# Designing a minibinder against a Selaginella pentacotripeptide-repeat region

Target sequence: MELHGVDFDAVTYVCLLTACSHAGMIDRGRDFFSSMADDRKISQAVEHYACVVDLLARAGWLTQADELIRVIPFEVDVETYMALLGACRMQNDFCLGCRIVRRVLQLNPCHLGAYSLLHNMLTNFAS

Starting binder sequence: SKEEFMRELSELMAEVQANLIRMAEEAAARGEQALLPVEDDNGEIRIVPALEFWEILYEKYPEVMEIARNQ

Backbone model:
């Protein structure tokens, strides 16, 4: 349950998108994301994009999550990439996983979690 | 595609190797070791030196690592 009240709707959409992600309501979450910009004229901020990337990644929609990341109009933080990378590991999508690891390491060459996930991905690929 | 995967992996491994060497050199300049976590087959975390992490990759994927080396 979201803890924030909505003063300007942007916070409400973070709560709605997060709830959709946890409930696996992919179509509903994508609709909320679209409608905030198209119908409500609320700017889609980095946190809204991150929620939708997480929603798609948790659903296993890796191609769509990757496509969304590529169109984000500002700096993508490491946490957003890590959400997709975790899903790549779980789905054994090694090609996308390699691309995402590369992006994480370009942002933070010493990111310990990325190295750990890379090792895990390669181990699973060999099996 | 298989070709796309091998290209992505080769590029990634080259960058990983450069990063690991840099981490080890910077840590050595401080009198330290660069350490990385790896997850073993039981899901437990092992801490290894950065250059040992590179060697572990060769143990797991000798063919893939040779492709990255020959790029």

The target is the pentacotripeptide-repeat region of a PRORP domain-containing protein from Selaginella moellendorffii, and the binder has 71 residues. Every structure and binding effect described here is predicted by computation rather than measured.

The site is mostly helical. Along the binder's first helix, Phe5, Leu9, Leu12 and Met13 cover a nonpolar surface that includes target Phe94, Cys98, Val101, Leu118 and Leu122, while glutamates pair with target Arg99 and Arg102. Binder Val16, Leu20 and Met23 gather around target Tyr115. A binder strand reaches target Leu112, Tyr115 and His119, and a second helix meets the target from Tyr115 to Ala126.

Each mutant is compared with the current lead, the best design up to that point, which at first is the starting binder.

## E39M

With E39M, predicted binding comes out weaker than for the current lead. Glu39, on the binder's strand, grazes target Arg89, His119 and Asn120, whereas methionine brushes only His119. Binder Phe53 also loses its packing on His119, although the first helix makes some new contacts. An acid may suit these polar, partly basic surroundings better than a nonpolar chain, even without close contact. The substitution is dropped.

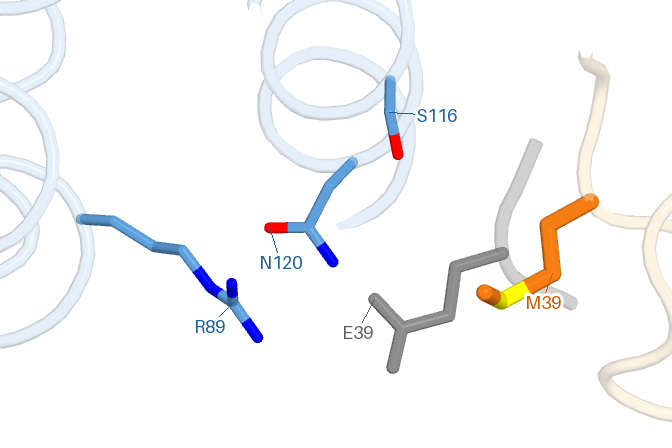
E39M near target Arg89, Ser116 and Asn120, with the old side chain in gray, the new one in orange and target residues in blue. The close-ups each come from a single predicted structure, whose polar contacts are dashed; the text follows the consensus of the predictions, so the two can differ.

## P37Y

The P37Y mutant probably binds the target about as well as the current lead. Pro37 of the strand rests on target Leu112, while tyrosine only skims Asn108 and Cys110. The binder shifts: its Phe5 gains target Leu118 and Leu122 but leaves Cys95, and its Leu9 leaves Cys98. The gains and losses appear to cancel, and proline stays.

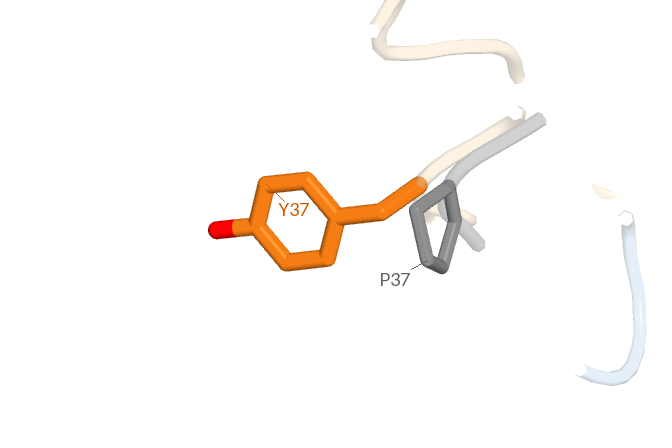
P37Y, with the old binder laid onto the new pose.

## K60Q

Should the binder carry K60Q, its predicted affinity will hold steady. Lys60, in the second helix, lies at the fringe of target His119 and Thr123, and glutamine keeps just a faint contact with His119. The positive charge seems to contribute little in this design. Lysine is retained.

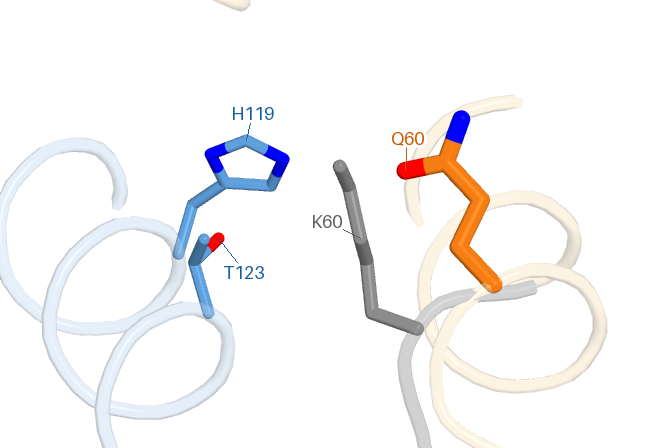
K60Q beside target His119 and Thr123.

## N19Y

With N19Y, computed binding is roughly equal to that of the current lead. Asn19, in the first helix, lies against target Pro109, and the larger tyrosine reaches Leu105 as well. However, binder Leu20 and Met23 both lose contact with target Tyr115, which may offset the extra nonpolar surface covered. Asparagine remains.

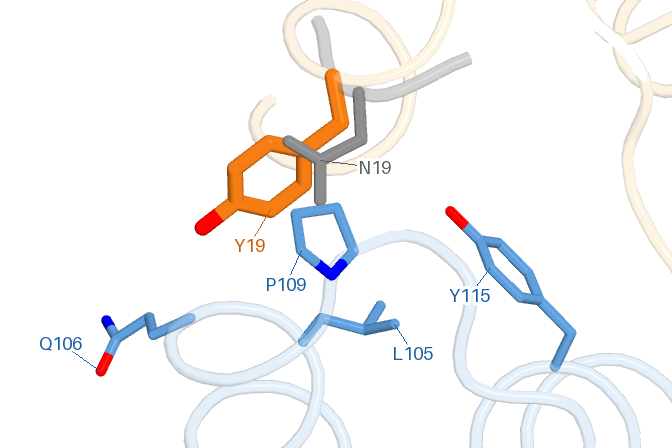
N19Y with target Leu105, Gln106, Pro109 and Tyr115.

## V38H

The V38H mutant is likely to bind about as well as the current lead. Val38 of the strand sits against target His119, which the new histidine scarcely reaches. Binder Leu20 and Met23 come away from target Tyr115, while binder Met6 gains target Phe125 and binder Glu8 forms a salt bridge with target Arg99. These adjustments may compensate for the looser fit, but they bring no advantage, so valine stays.

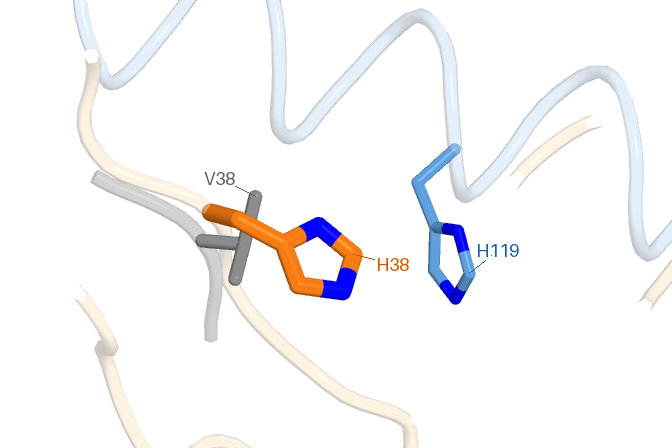
V38H near target His119, with the old binder laid onto the new pose.

## V16Y

Should the binder carry V16Y, its affinity is predicted to fall sharply. Val16, in the first helix, fits against target Tyr115 and Leu118. With tyrosine, no reliable bound arrangement emerges, so its contacts cannot be assigned. A plausible inference is that a space suited to compact valine cannot hold an aromatic ring. The substitution is discarded.

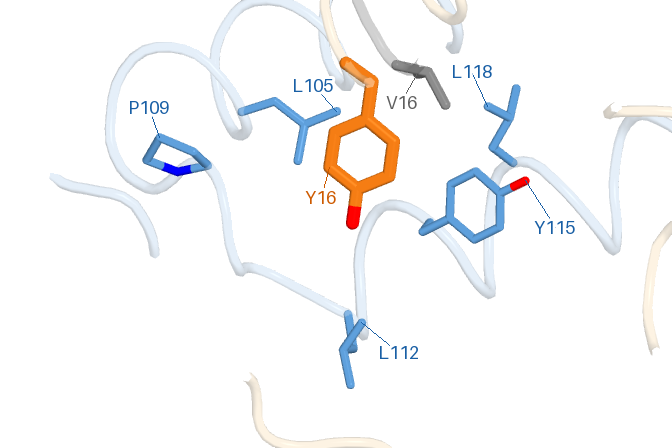
V16Y among target Leu105, Pro109, Leu112, Tyr115 and Leu118.

## Y61N

With Y61N, modelled binding comes out stronger than for the current lead. Tyr61, in the second helix, covers target Leu122, Thr123 and Ala126 and forms a hydrogen bond to the backbone of Leu122. Asparagine keeps only the packing on Leu122. Elsewhere, binder Leu36 gains target Leu112, and the first helix loses some packing.

These contacts do not readily explain the gain, though a smaller residue may let the binder settle more comfortably. A side chain with many contacts is not necessarily the best choice. The Y61N mutant becomes the current lead.

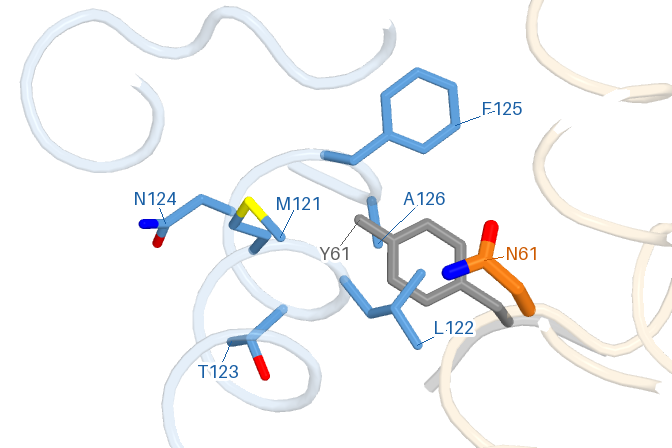
Y61N beside target Met121, Leu122, Thr123, Asn124, Phe125 and Ala126.

## V64T

The V64T mutant probably binds much as the current lead does. Neither valine nor threonine makes a persistent target contact from this second-helix position. The two have nearly the same shape, and exchanging a methyl for a hydroxyl evidently matters little here. Valine is kept.

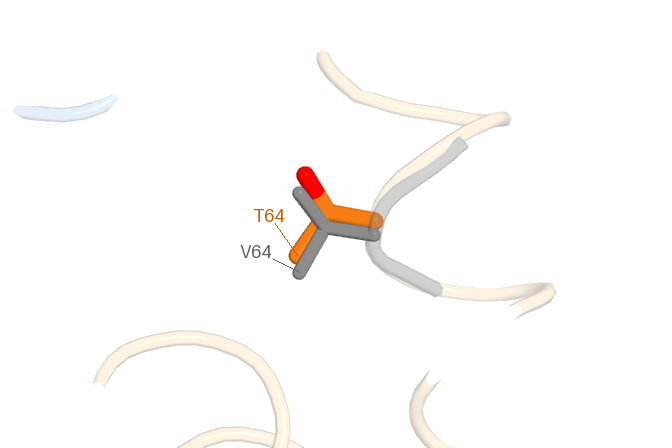
V64T in close-up.

## M23F

If the binder carries M23F, its expected affinity drops steeply. Met23, in the first helix, touches both target Cys110 and Tyr115, but phenylalanine keeps only Cys110. A new hydrogen bond from binder Glu39 to target Asn120 does not make up the difference. Flexible methionine can presumably bend to fit this surface in a way that a rigid ring cannot, and it stays.

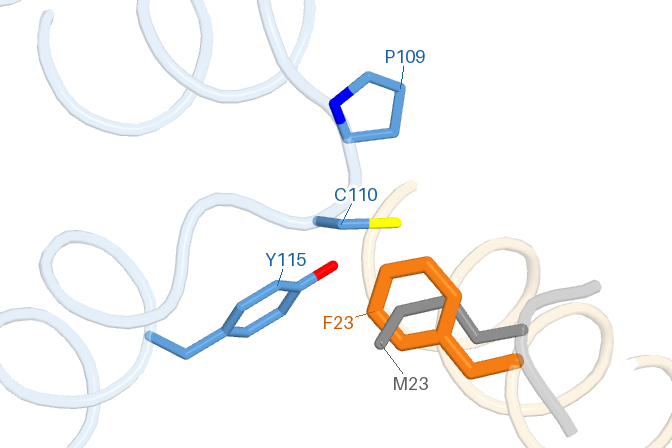
M23F with target Pro109, Cys110 and Tyr115.

## K60W

With K60W, predicted binding is weaker than for the current lead. In this lead, binder Lys60 rests on target Thr123, whereas tryptophan lies against His119 instead. Since glutamine was tolerated earlier, the lost charge is an unlikely explanation. The bulky, largely nonpolar ring system more probably fits this edge poorly. Lysine is retained.

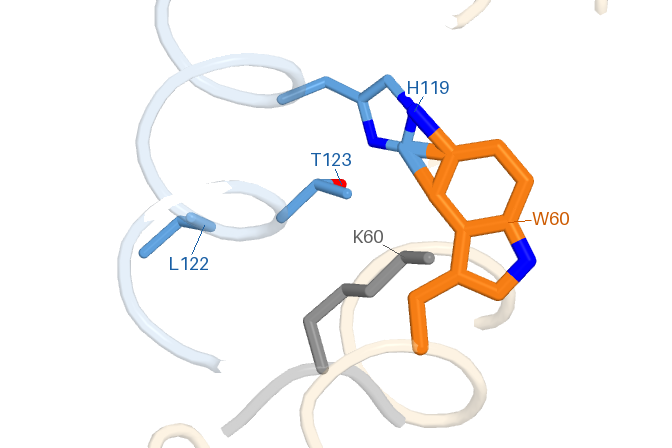
K60W near target His119, Leu122 and Thr123.

## L20Y

The L20Y mutant probably binds far worse than the current lead. Leu20, in the first helix, presses on target Tyr115, but tyrosine finds no lasting contact and the binder moves. The damage spreads: binder Phe5, Met13 and Leu36 lose target Cys95, Leu122 and Leu112, respectively. As at positions 16 and 23, an aromatic ring seems unable to replace the aliphatic packing around target Tyr115. Leucine stays.

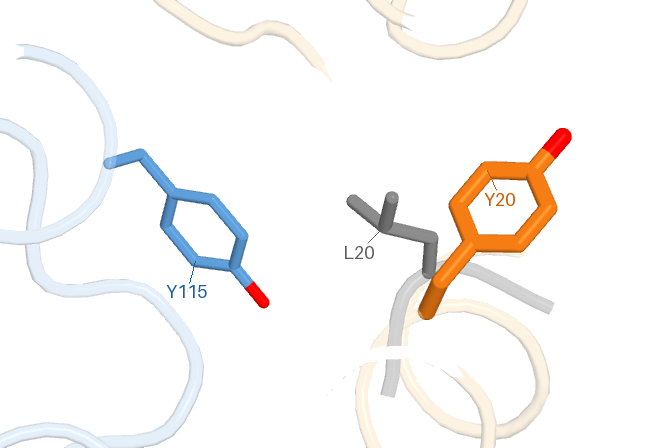
L20Y beside target Tyr115.

## V38N

Should the binder carry V38N, its computed affinity will fall a long way. Asparagine replaces valine's packing on target His119 with a hydrogen bond to the same residue, and binder Leu36 loses target Leu112. One hydrogen bond may not repay the cost of stripping water from an amide, and asparagine also favors strands less than valine does. Histidine was tolerated here in an earlier lead, so polarity alone is not the explanation; its ring may substitute better for valine's bulk. Valine is kept.

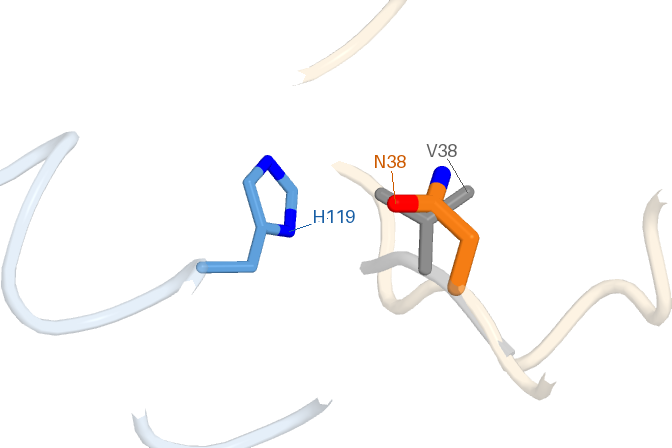
V38N beside target His119.

## E8V

With E8V, modelled binding is about level with the current lead. Glu8, in the first helix, forms a salt bridge with target Arg99, while valine packs against Cys98 and Arg99. Arginine offers both a charged tip and a hydrocarbon stem, so either kind of contact apparently serves. Glutamate remains.

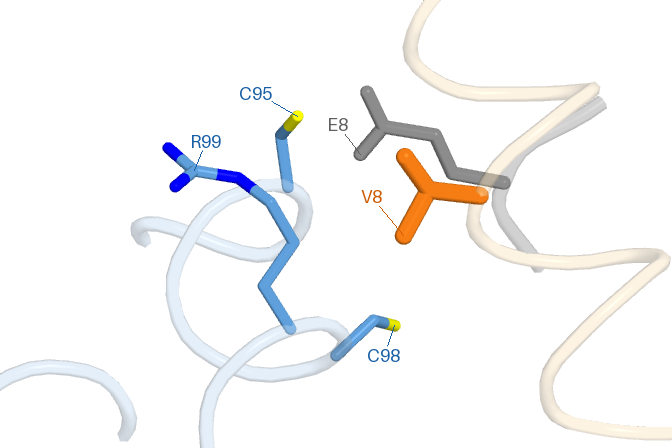
E8V with target Cys95, Cys98 and Arg99.

## F53W

The F53W mutant probably binds the target better than the current lead. Phe53, in the second helix, lies against target Tyr115 and His119. Tryptophan keeps both, extends to Leu118 and adds a backbone hydrogen bond with His119. Binder Pro37, Glu39 and Ile56 also gain contacts with target Ser116, Asn120 and His119, respectively, although binder Val16 and Leu36 lose some packing.

This position already holds a ring, and it seems to have room for a larger one that fills the space more fully. The mutant, Y61N+F53W, becomes the current lead.

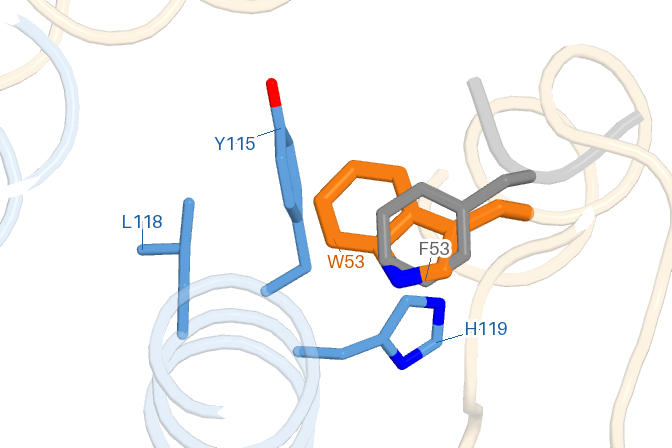
F53W against target Tyr115, Leu118 and His119.

## P62R

Should the binder carry P62R, its predicted affinity will rise. Neither proline nor arginine makes a sustained target contact from this second-helix position, so the effect appears indirect. Binder Glu4 gains packing on target Cys95 and a salt bridge with Arg99, and binder Leu9 gains target Cys98, while binder Met13, Glu15 and Pro37 lose contacts.

Proline restricts the backbone and lacks an amide hydrogen, so replacing it may let the helix adjust, but the contacts do not establish a cause. The substitution joins Y61N+F53W in the current lead.

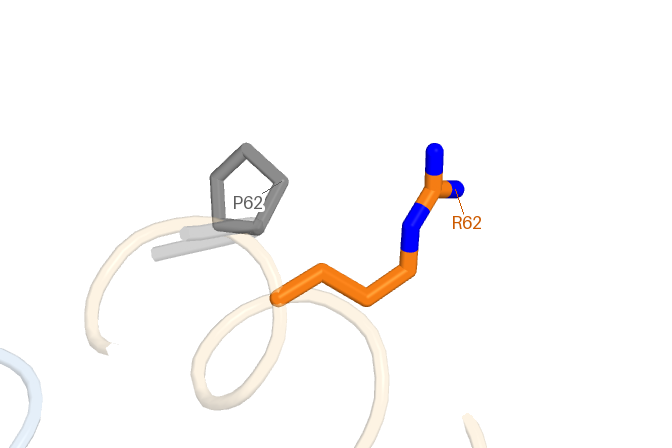
P62R in close-up.

## K60H

With K60H, expected binding comes out about equal to the current lead. Binder Lys60 now lies against target Leu122 and Thr123, and histidine keeps only Thr123. The salt bridge from binder Glu4 to target Arg99 disappears, as does the packing of binder Ala68 on target Phe125, without a clear cost. Like glutamine, histidine suggests that this position accepts polar residues of moderate size. Lysine stays.

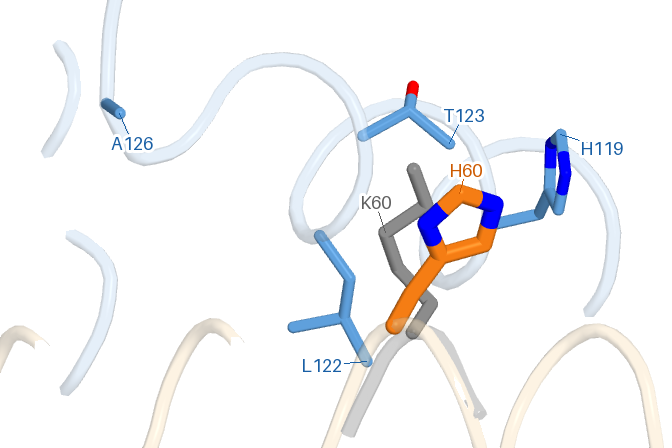
K60H with target His119, Leu122, Thr123 and Ala126.

## The final design: F53W+Y61N+P62R

Final binder sequence: SKEEFMRELSELMAEVQANLIRMAEEAAARGEQALLPVEDDNGEIRIVPALEWWEILYEKNREVMEIARNQ

The best design overall carries F53W+Y61N+P62R, all in the second helix. It is predicted to bind far better than the starting binder, and its interface is modelled with confidence. Binder Leu57, Lys60, Val64, Ile67 and Ala68 now line the target from Leu118 to Ala126, while Asn61 and Arg62 are not among the steady contacts.

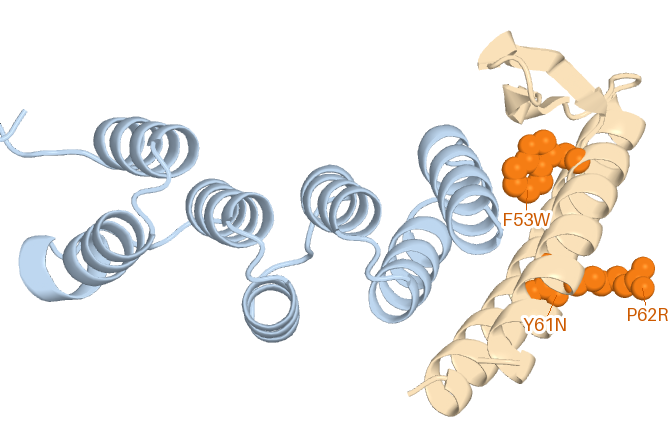
The final complex, with the target in pale blue, the binder in pale orange and the side chains that differ from the start as orange spheres.

## What the target wants from a binder

The predictions favor aliphatic side chains around target Tyr115 and the nearby Cys110. Binder Val16, Leu20 and Met23 fill this role, and the aromatic replacement tried at each is predicted to be very costly. A large ring is favored instead at binder position 53, where tryptophan lies against target Tyr115 and His119. On the strand, the predictions support valine at 38, with histidine tolerated and asparagine best avoided, and glutamate over methionine at 39.

Binder Phe5, Leu9 and Leu12 supply the rest of the first helix's nonpolar face, and its glutamates pair with target Arg99 and Arg102. Of these residues only Glu8 was varied, and valine serves about equally, so the case for the others rests on their modelled contacts.

In the second helix, the predictions favor asparagine over tyrosine at 61 and arginine over proline at 62, apparently for indirect reasons. Position 60 accepts lysine, glutamine or histidine but disfavors tryptophan, and the substitutions tried at 19, 37 and 64 make little difference. Throughout, a larger side chain or an extra hydrogen bond seems to help only where it fits the surrounding packing.